The site on this *Eikenella corrodens* phage tail assembly chaperone poses a mixed chemical problem: a largely helical patch of aromatic and other greasy side chains lies among charged and polar ones. A binder has to cover the patch while finding partners for the polar groups it buries.

Target sequence: MAEAERQARRYFKLHKPIKDREQSKWDALEQIYQQTGIRKPDLDNPPVIPPAVTHVWAWFFELNRARQSGMGLNPLSWGEIDAYCRLTGQRMQRWELNLLVIFDTAFLDVMQKDETEVKEGLDNAETDV

Starting nanobody (VHH): QVQLVETGGGLVQAGGSLRLSCAASGRTISNYDMAWFRQAPGTEREFVALITFVDLTYYADSVKGRFVISRDNDKNMAYLQMNSLKSEDTAIYYCGALYGFFTGLPFEASGYKYWGQGTQVTVSS

Predicted structure:
């Protein structure tokens, strides 16, 4: 549980869109590698979801694709999860549901975090002018 | 920027098989949804198969049970194994890529930013 949550948060931070761009931090790191040959640490040690729970990881992304959102991101509802199970024939055990909620909580936390805490990119911006 | 190149198209007899390959460059495809679409003369590109970045697969009803999509992230390749080919499968086949984390439209051609040039598949009776 704790390791899966930790790796999920790393994944979300690396792969969320940079504000006002159609690019993630991961995409930028690959671009640096292609242009310079330099592999930043997160390329060498990417987030790895524990194999035992990759099925819950896949369920999260299917549900996330269909997530209802208003002015902001809302948690996955029990109704959405129930509909997913009925339409796909998936049966979820309690620990799987608990992990799904943990992934959703981590996702919402990362997606709603203020960009003002992105300090490393600011140092590099001075050299690009 | 993802560049995609399809190979493996050609002329094949009905009932035969072909394997299409999609070679990606510029980015690793491990975080991309990879899809095959096809276009016959006078039609729009239609969805054929999708493999998501978390390895879930989806197929158009017309090809389900006959086609198998797969990926090899180490080789930066996606594949479409086409079995029991029919004349209706004759089309130009396109490989598309969509960043998986961005909530896009993976079943619609309009949802894809990156495309290959296409490879012709012709199924003769």
């Amino acid at each position: 549980m704790a390791e899966a949550e930790r790796q999920a948060r790393r994944y979300f931070k690396l792969h969320k869109p940079i504000k006002d761009r159609e690019q993630s931090k991961w995409d930028a790191l690959e671009q640096i590698y292609q242009q310079t040959g330099i592999r930043k640490p997160d390329l060498d040690n990417p987030p790895v979801i524990p194999p035992a729970v990759t099925h819950v990881w896949a369920w999260f992304f299917e549900l996330n694709r269909a997530r209802q959102s208003g002015m902001g991101l809302n948690p996955l509802s029990w109704g959405e999860i129930d509909a997913y199970c009925r339409l796909t024939g998936q049966r979820m055990q309690r620990w799987e549901l608990n992990l799904l909620v943990i992934f959703d909580t981590a996702f919402l936390d990362v997606m709603q975090k203020d960009e003002t805490e992105v300090k490393e990119g600011l140092d590099n911006a001075e050299t690009d002018v | 920027q993802v560049q995609l190149v399809e190979t493996g198209g050609g002329l094949v007899q009905a009932g035969g098989s072909l394997r299409l390959s999609c070679a990606a460059s510029g980015r690793t495809i491990s975080n991309y949804d990879m899809a095959w679409f096809r276009q016959a003369p006078g039609t729009e590109r239609e969805f054929v198969a999708l493999i998501t970045f978390v390895d879930l697969t989806y197929y158009a009803d017309s090809v389900k049970g006959r086609f198998v999509i797969s990926r090899d992230n180490d080789k930066n390749m996606a594949y479409l194994q086409m079995n029991s080919l029919k004349s209706e499968d004759t089309a130009i086949y396109y490989c598309g890529a969509l960043y998986g984390f961005f909530t896009g439209l993976p079943f619609e051609a309009s949802g894809y930013k990156y495309w290959g040039q296409g490879t012709q598949v012709t199924v003769s009776s």

Numbering is sequential along each chain, with no antibody scheme. All structures here are predicted and all binding outcomes are computed from them, not measured.

The starting design is the first lead. Its CDR1 meets target Tyr11, His15, Asp27 and Glu30, its CDR2 lies against target Ala58, Phe61 and Glu62, and its CDR3 reaches into the greasy patch and along a neighboring loop.

## Mutant 1

Tyr99Lys + Thr103Gln versus the current lead is a predicted tie. In CDR3, Tyr99 packs against and hydrogen-bonds to target His15 and Ser24, whereas lysine forms a salt bridge with target Asp27 and a hydrogen bond to the Glu22 backbone. Gln103 only grazes target Arg65, and binder Phe102 loses some loop packing. Gains and losses may cancel, and the lead stays.

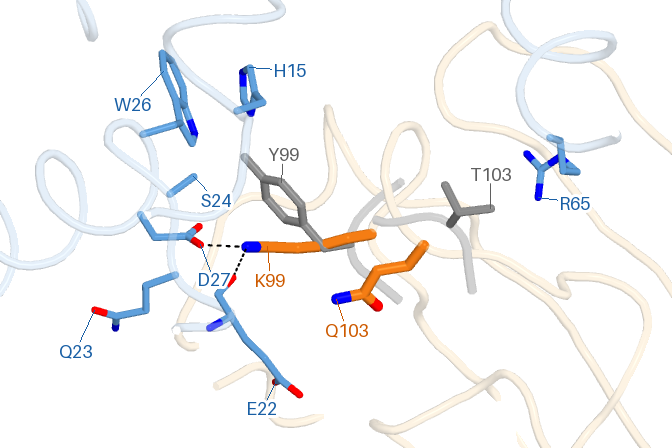
Tyr99Lys + Thr103Gln near target His15, Glu22, Ser24, Asp27 and Arg65, with old side chains gray, new ones orange and target residues blue. Here and below, any dashes link polar atoms that lie close in one sampled model; only those that persist from model to model count as bonds in the text.

## Mutant 2

For Asn31His + Thr103Gln, the predicted binding outlook is negative. In CDR1, His31 trades asparagine's hydrogen bond to target Tyr11 for bonds to His15 and Asp27, while Gln103 reaches target Arg67 and Ser69. But the pose shifts, breaking binder Arg27's salt bridge with target Asp27 and Thr28's backbone bond to target Glu30. Those losses probably outweigh the gains.

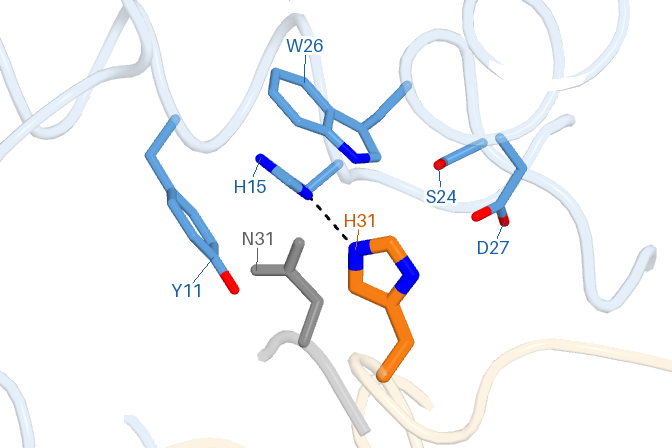
Asn31His beside target Tyr11, His15, Trp26 and Asp27.

## Mutant 3

After Arg27Ser + Phe53His + Tyr58Ile + Phe101Ile, the modelled interface is far less stable. No reliable pose emerges, so only the old contacts offer clues. Binder Arg27 supplies a salt bridge, Tyr58 a hydrogen bond to target Glu62, and Phe53 and Phe101 aromatic packing on target Tyr11 and Phe61. The blame cannot be divided among them.

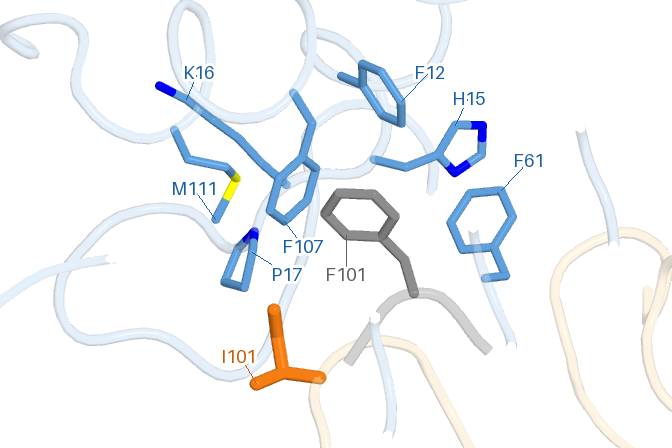
Phe101Ile laid onto the earlier design's pose, among target Phe12, His15, Phe61, Phe107 and Met111.

## Mutant 4

With Arg27Ser + Thr28Ile + Tyr58Asn + Phe102Ala in place, the binder is predicted to bind far worse. Again its placement is uncertain. Serine lacks the charge to pair with target Asp27, isoleucine has no hydroxyl for Glu30, asparagine may fall short of Glu62, and alanine offers little to pack against Pro17. Any of these could contribute.

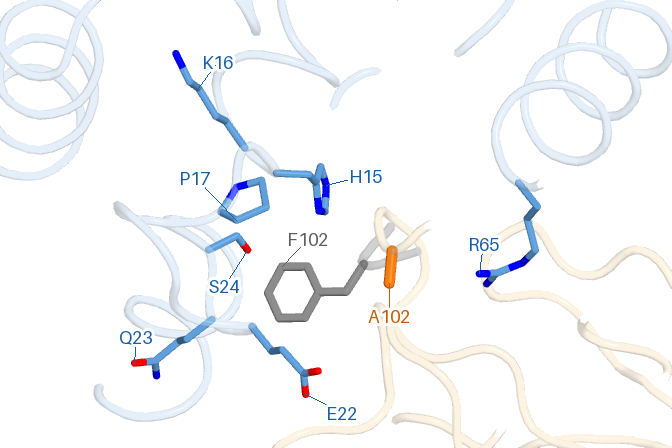
Phe102Ala with target Pro17, Glu22 and Gln23.

## Mutant 5

Given Asn31Val + Phe101Leu, the nanobody is expected to bind much less strongly. The model finds no convincing arrangement. Valine cannot reproduce Asn31's side-chain hydrogen bond to target Tyr11, and leucine brings less surface to the greasy patch, so two neighboring holds may weaken together.

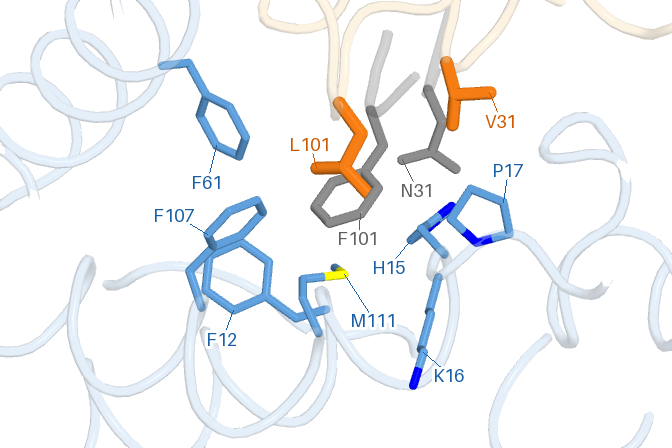
Phe101Leu + Asn31Val with target Phe12, His15, Phe61 and Phe107.

## Mutant 6

Compared with the current lead, Arg27Lys + Tyr99Glu shows a predicted loss of affinity. Lys27 preserves the salt bridge to target Asp27, but Glu99 replaces none of tyrosine's contacts, and binder Thr28 and Phe102 lose packing. A carboxylate plausibly fits poorly near target Glu22 and Asp27, which carry the same charge.

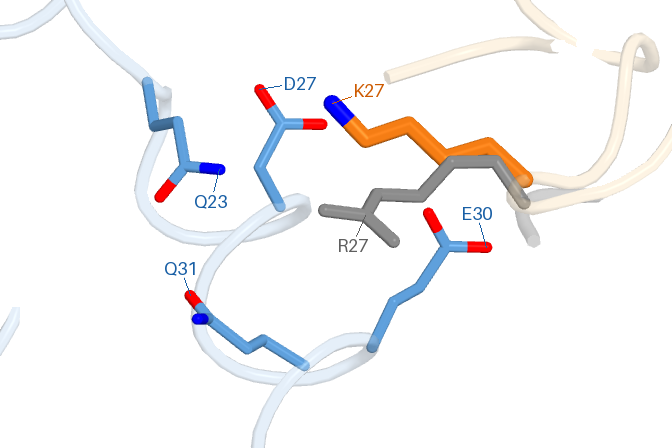
Arg27Lys beside target Asp27, Glu30 and Gln31.

## Mutant 7

Asn31His + Phe101Leu + Phe102Glu + Thr103Val versus the current lead gives the predicted advantage to the lead. His31 keeps the bond to target Tyr11 and adds packing on Trp26. Leu101 and Glu102 gain backbone hydrogen bonds to target Asn64 and Arg65, while Val103 merely brushes the surface. Lost CDR3 packing on target Pro17 and Met111, among others, may be the cost.

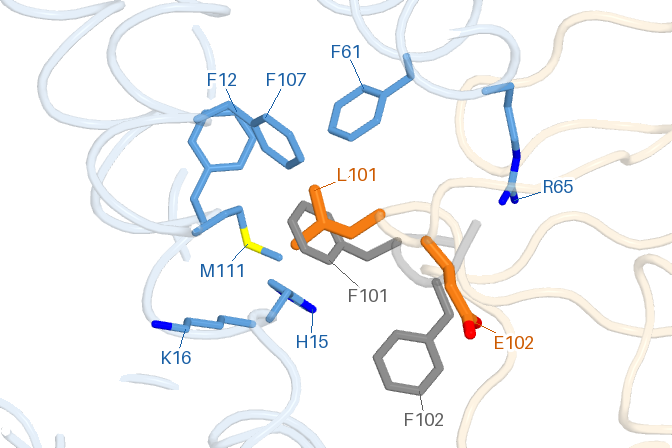
Phe101Leu + Phe102Glu among target Phe12, Phe61, Arg65, Phe107 and Met111.

## Mutant 8

The computed outlook for Phe53Leu + Tyr99Val is strongly negative. There is no trustworthy pose to inspect. Leucine removes the CDR2 ring that rests on target Tyr11 and Phe61, and valine can make neither of Tyr99's side-chain hydrogen bonds to target His15 and Ser24. Either could matter.

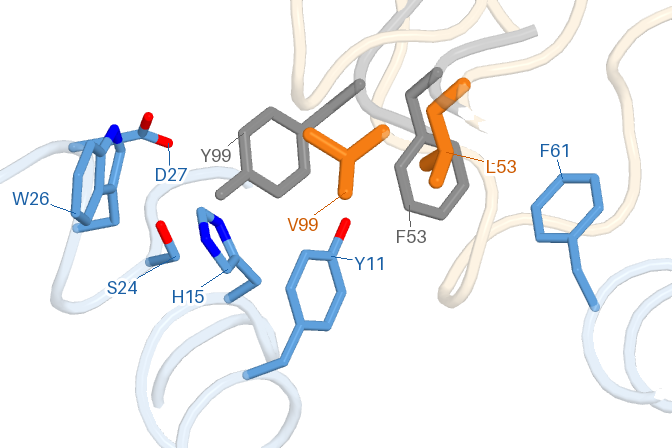
Tyr99Val + Phe53Leu with target Tyr11, His15, Ser24 and Phe61.

## Mutant 9

The interface after Tyr58Ile + Tyr99Ile is predicted to be much less stable. Docking is again unresolved. Both tyrosines hydrogen-bond to the target, Tyr58 to Glu62 and Tyr99 to His15 and Ser24, so short hydrocarbon replacements probably leave those polar groups without partners. The starting design still leads.

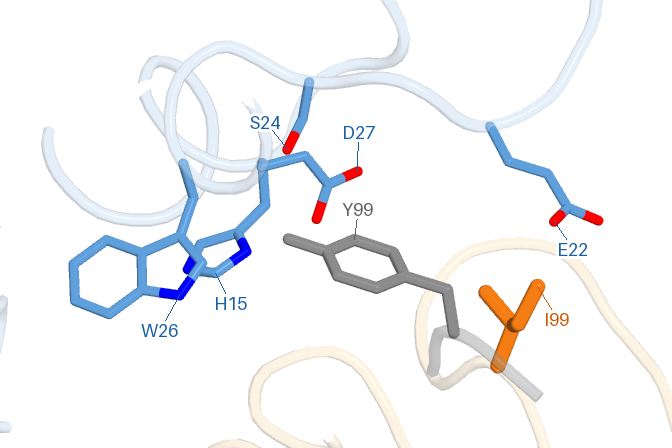
Tyr99Ile with target His15, Glu22, Ser24 and Asp27.

## Mutant 10

With Leu56Thr + Tyr99Lys, the binder is predicted to bind better. Lys99 again engages target Asp27 and the Glu22 backbone. In CDR2, Thr56 gives up leucine's contact with target Ala58 but stays against Glu62, where a small polar residue may be more comfortable. Lysine only tied with a different partner in mutant 1, so it cannot take sole credit. Both mutations carry forward.

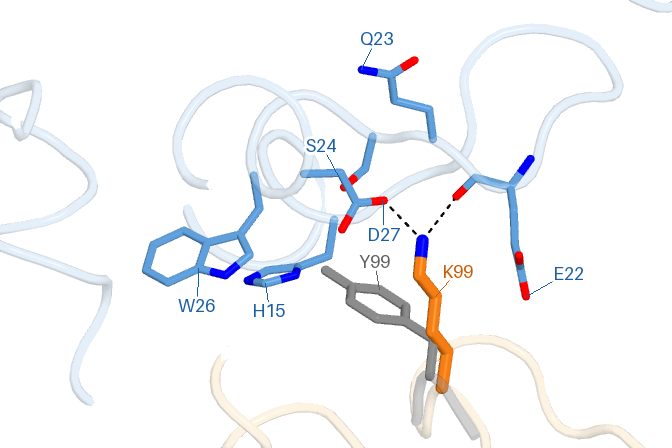
Tyr99Lys near target His15, Glu22, Ser24 and Asp27.

## Mutant 11

If the current lead takes Phe101Tyr + Thr103Ser, it is expected to bind less strongly. Tyr101 picks up target Tyr11 but loses Lys16, Pro17 and Met111, although binder Phe102 takes over some of that packing. Ser103 is as marginal as threonine. The extra hydroxyl at 101 may sit awkwardly in greasy surroundings.

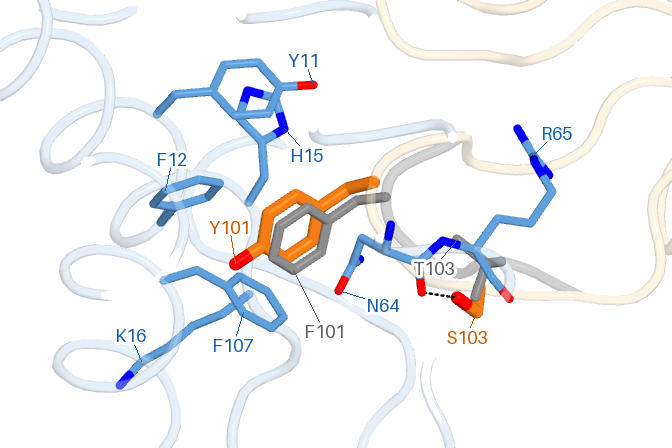
Phe101Tyr + Thr103Ser among target Tyr11, Phe12, His15, Asn64, Arg65 and Phe107.

## Mutant 12

Relative to the current lead, Thr56Ile + Tyr58Thr + Phe101Leu + Lys113Ser shows lower predicted affinity. Ile56 regains target Ala58, and Leu101 makes a backbone bond to target Asn64 but leaves Lys16, Pro17 and Phe61. Thr58 loses the hydrogen bond to target Glu62, and CDR3's Ser113 the salt bridge to target Glu22. These losses probably add up.

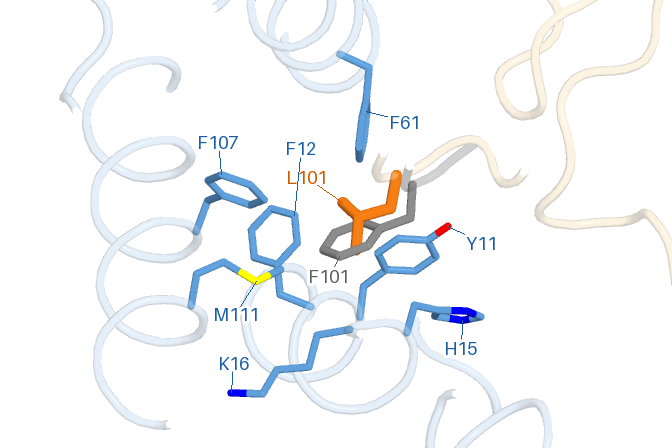
Phe101Leu among target Phe12, His15, Phe61, Phe107 and Met111.

## Mutant 13

Asn31His + Thr103Gln versus the current lead gives the predicted advantage to the mutant. His31 retains the hydrogen bond to target Tyr11 and extends its packing to Trp26. The longer Gln103 packs on target Asn64 and bonds to its side chain and backbone, where threonine hardly made contact.

This same pair shifted the pose and lost in mutant 2, so the Thr56 and Lys99 background evidently changes its effect. Both mutations join the lead.

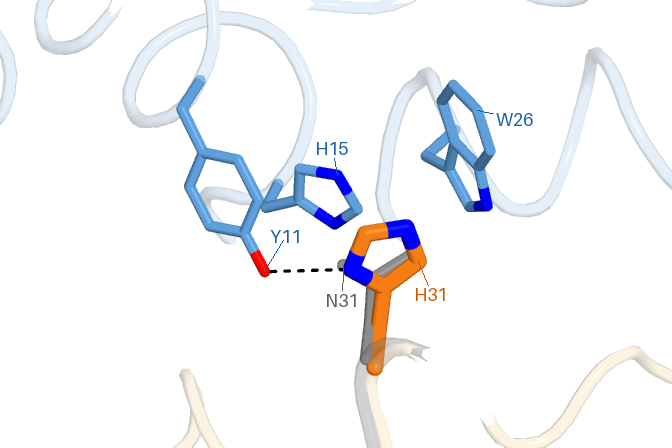
Asn31His against target Tyr11, His15 and Trp26.

## Mutant 14

For Phe101Ile + Phe102Glu, the predicted outlook is neutral. Ile101 keeps target Phe12, His15, Phe107 and Met111, loses Lys16, Pro17 and Phe61, and adds a backbone bond to Asn64. Glu102 exchanges packing on target Pro17 and Glu22 for a backbone bond to Arg65. The new bonds seem to offset the lost packing, and the lead is unchanged.

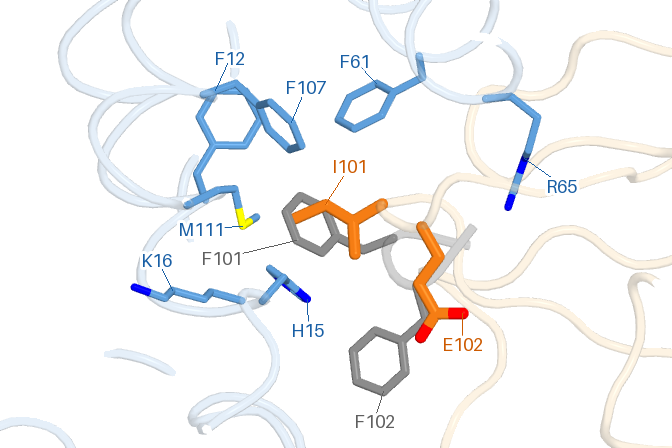
Phe101Ile + Phe102Glu among target Phe12, His15, Arg65, Phe107 and Met111.

## Mutant 15

After Leu98Ile + Phe101Ile + Phe102Glu + Phe107Tyr, the modelled interface is more stable. Ile101 makes the contacts seen in mutant 14 but also retains target Phe61, while Glu102 touches the target only lightly. Binder Thr56 gains a hydrogen bond to target Glu62, and Gln103 packs on target Leu73.

Only Leu98Ile and Phe107Tyr separate this from mutant 14, yet Ile98 just skims target Arg65 and binder Tyr107 makes no consistent contact. Their own contacts do not explain the gain, though they might reshape CDR3. All four mutations carry forward.

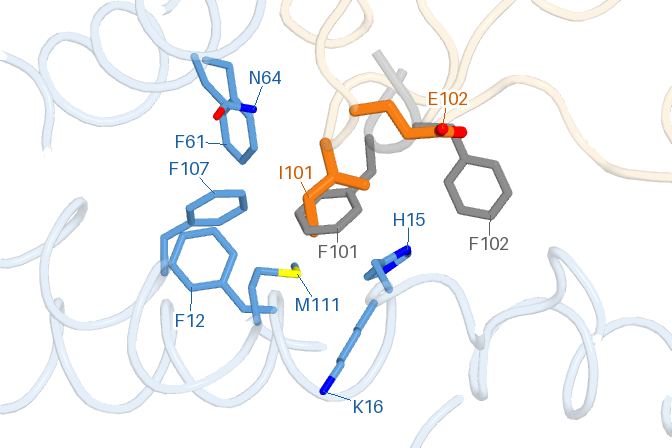
Phe101Ile + Phe102Glu among target Phe12, Phe61, Asn64, Phe107 and Met111.

## Mutant 16

With Ala109Pro + Lys113Asp, the binder is predicted to bind about as well as the current lead. Position 109 stays off the interface. Asp113 swaps a faint contact with target Glu22 for a salt bridge to Arg21, which binder Glu102 also joins, but Thr56 loses its bond to target Glu62. Exposed salt bridges often add little, which may explain the tie. Neither mutation is kept.

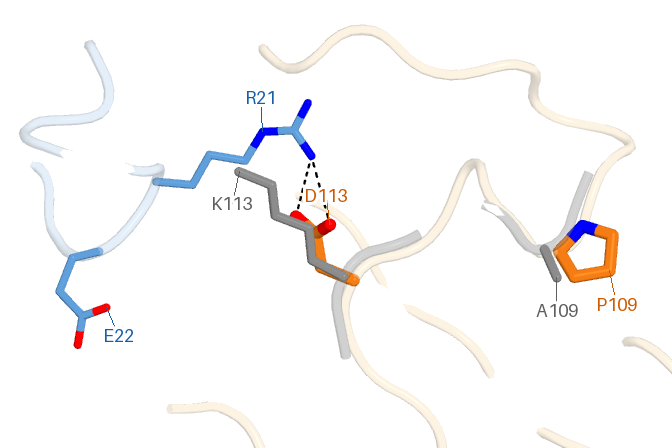
Lys113Asp + Ala109Pro near target Arg21 and Glu22.

## What the predictions favor

The best design is mutant 15, which has a confidently modelled interface and is predicted to bind far better than the start. It carries Asn31His + Leu56Thr + Leu98Ile + Tyr99Lys + Phe101Ile + Phe102Glu + Thr103Gln + Phe107Tyr.

Final sequence: QVQLVETGGGLVQAGGSLRLSCAASGRTISHYDMAWFRQAPGTEREFVALITFVDTTYYADSVKGRFVISRDNDKNMAYLQMNSLKSEDTAIYYCGAIKGIEQGLPYEASGYKYWGQGTQVTVSS

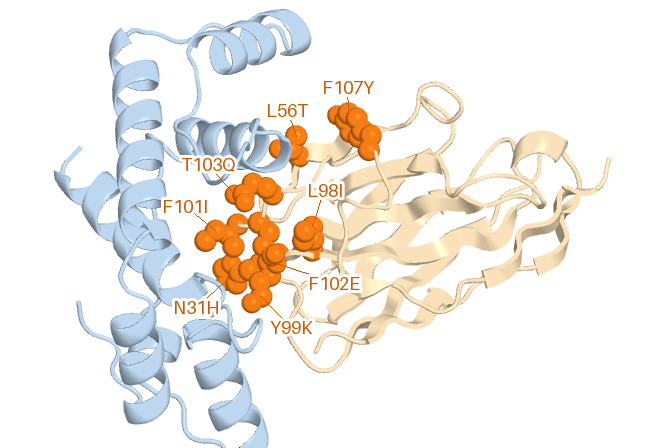
The final complex, with the target pale blue, the binder pale orange and side chains that differ from the start as orange spheres.

For the greasy patch, the predictions favor a hydrophobic binder residue at 101, phenylalanine or, in the right CDR3 context, isoleucine. Binder Phe53 covers target Tyr11 and Phe61, and His31 combines ring packing with a hydrogen bond to Tyr11.

Around it, they favor matched polar groups: binder Arg27 and Lys99 for target Asp27, Asp33 for target Arg65, hydroxyls at 28 for target Glu30 and at 56 and 58 for Glu62, and Gln103 for target Asn64. The backbones of binder Gly104 and Gly111 also hold target Arg65.

They argue against acidic or short greasy residues at binder position 99, leucine or tyrosine at 101, and replacing Arg27, Phe53 or Tyr58. Every mutation was tested in combination, so these cautions are inferences, and the same change can fare differently on another background.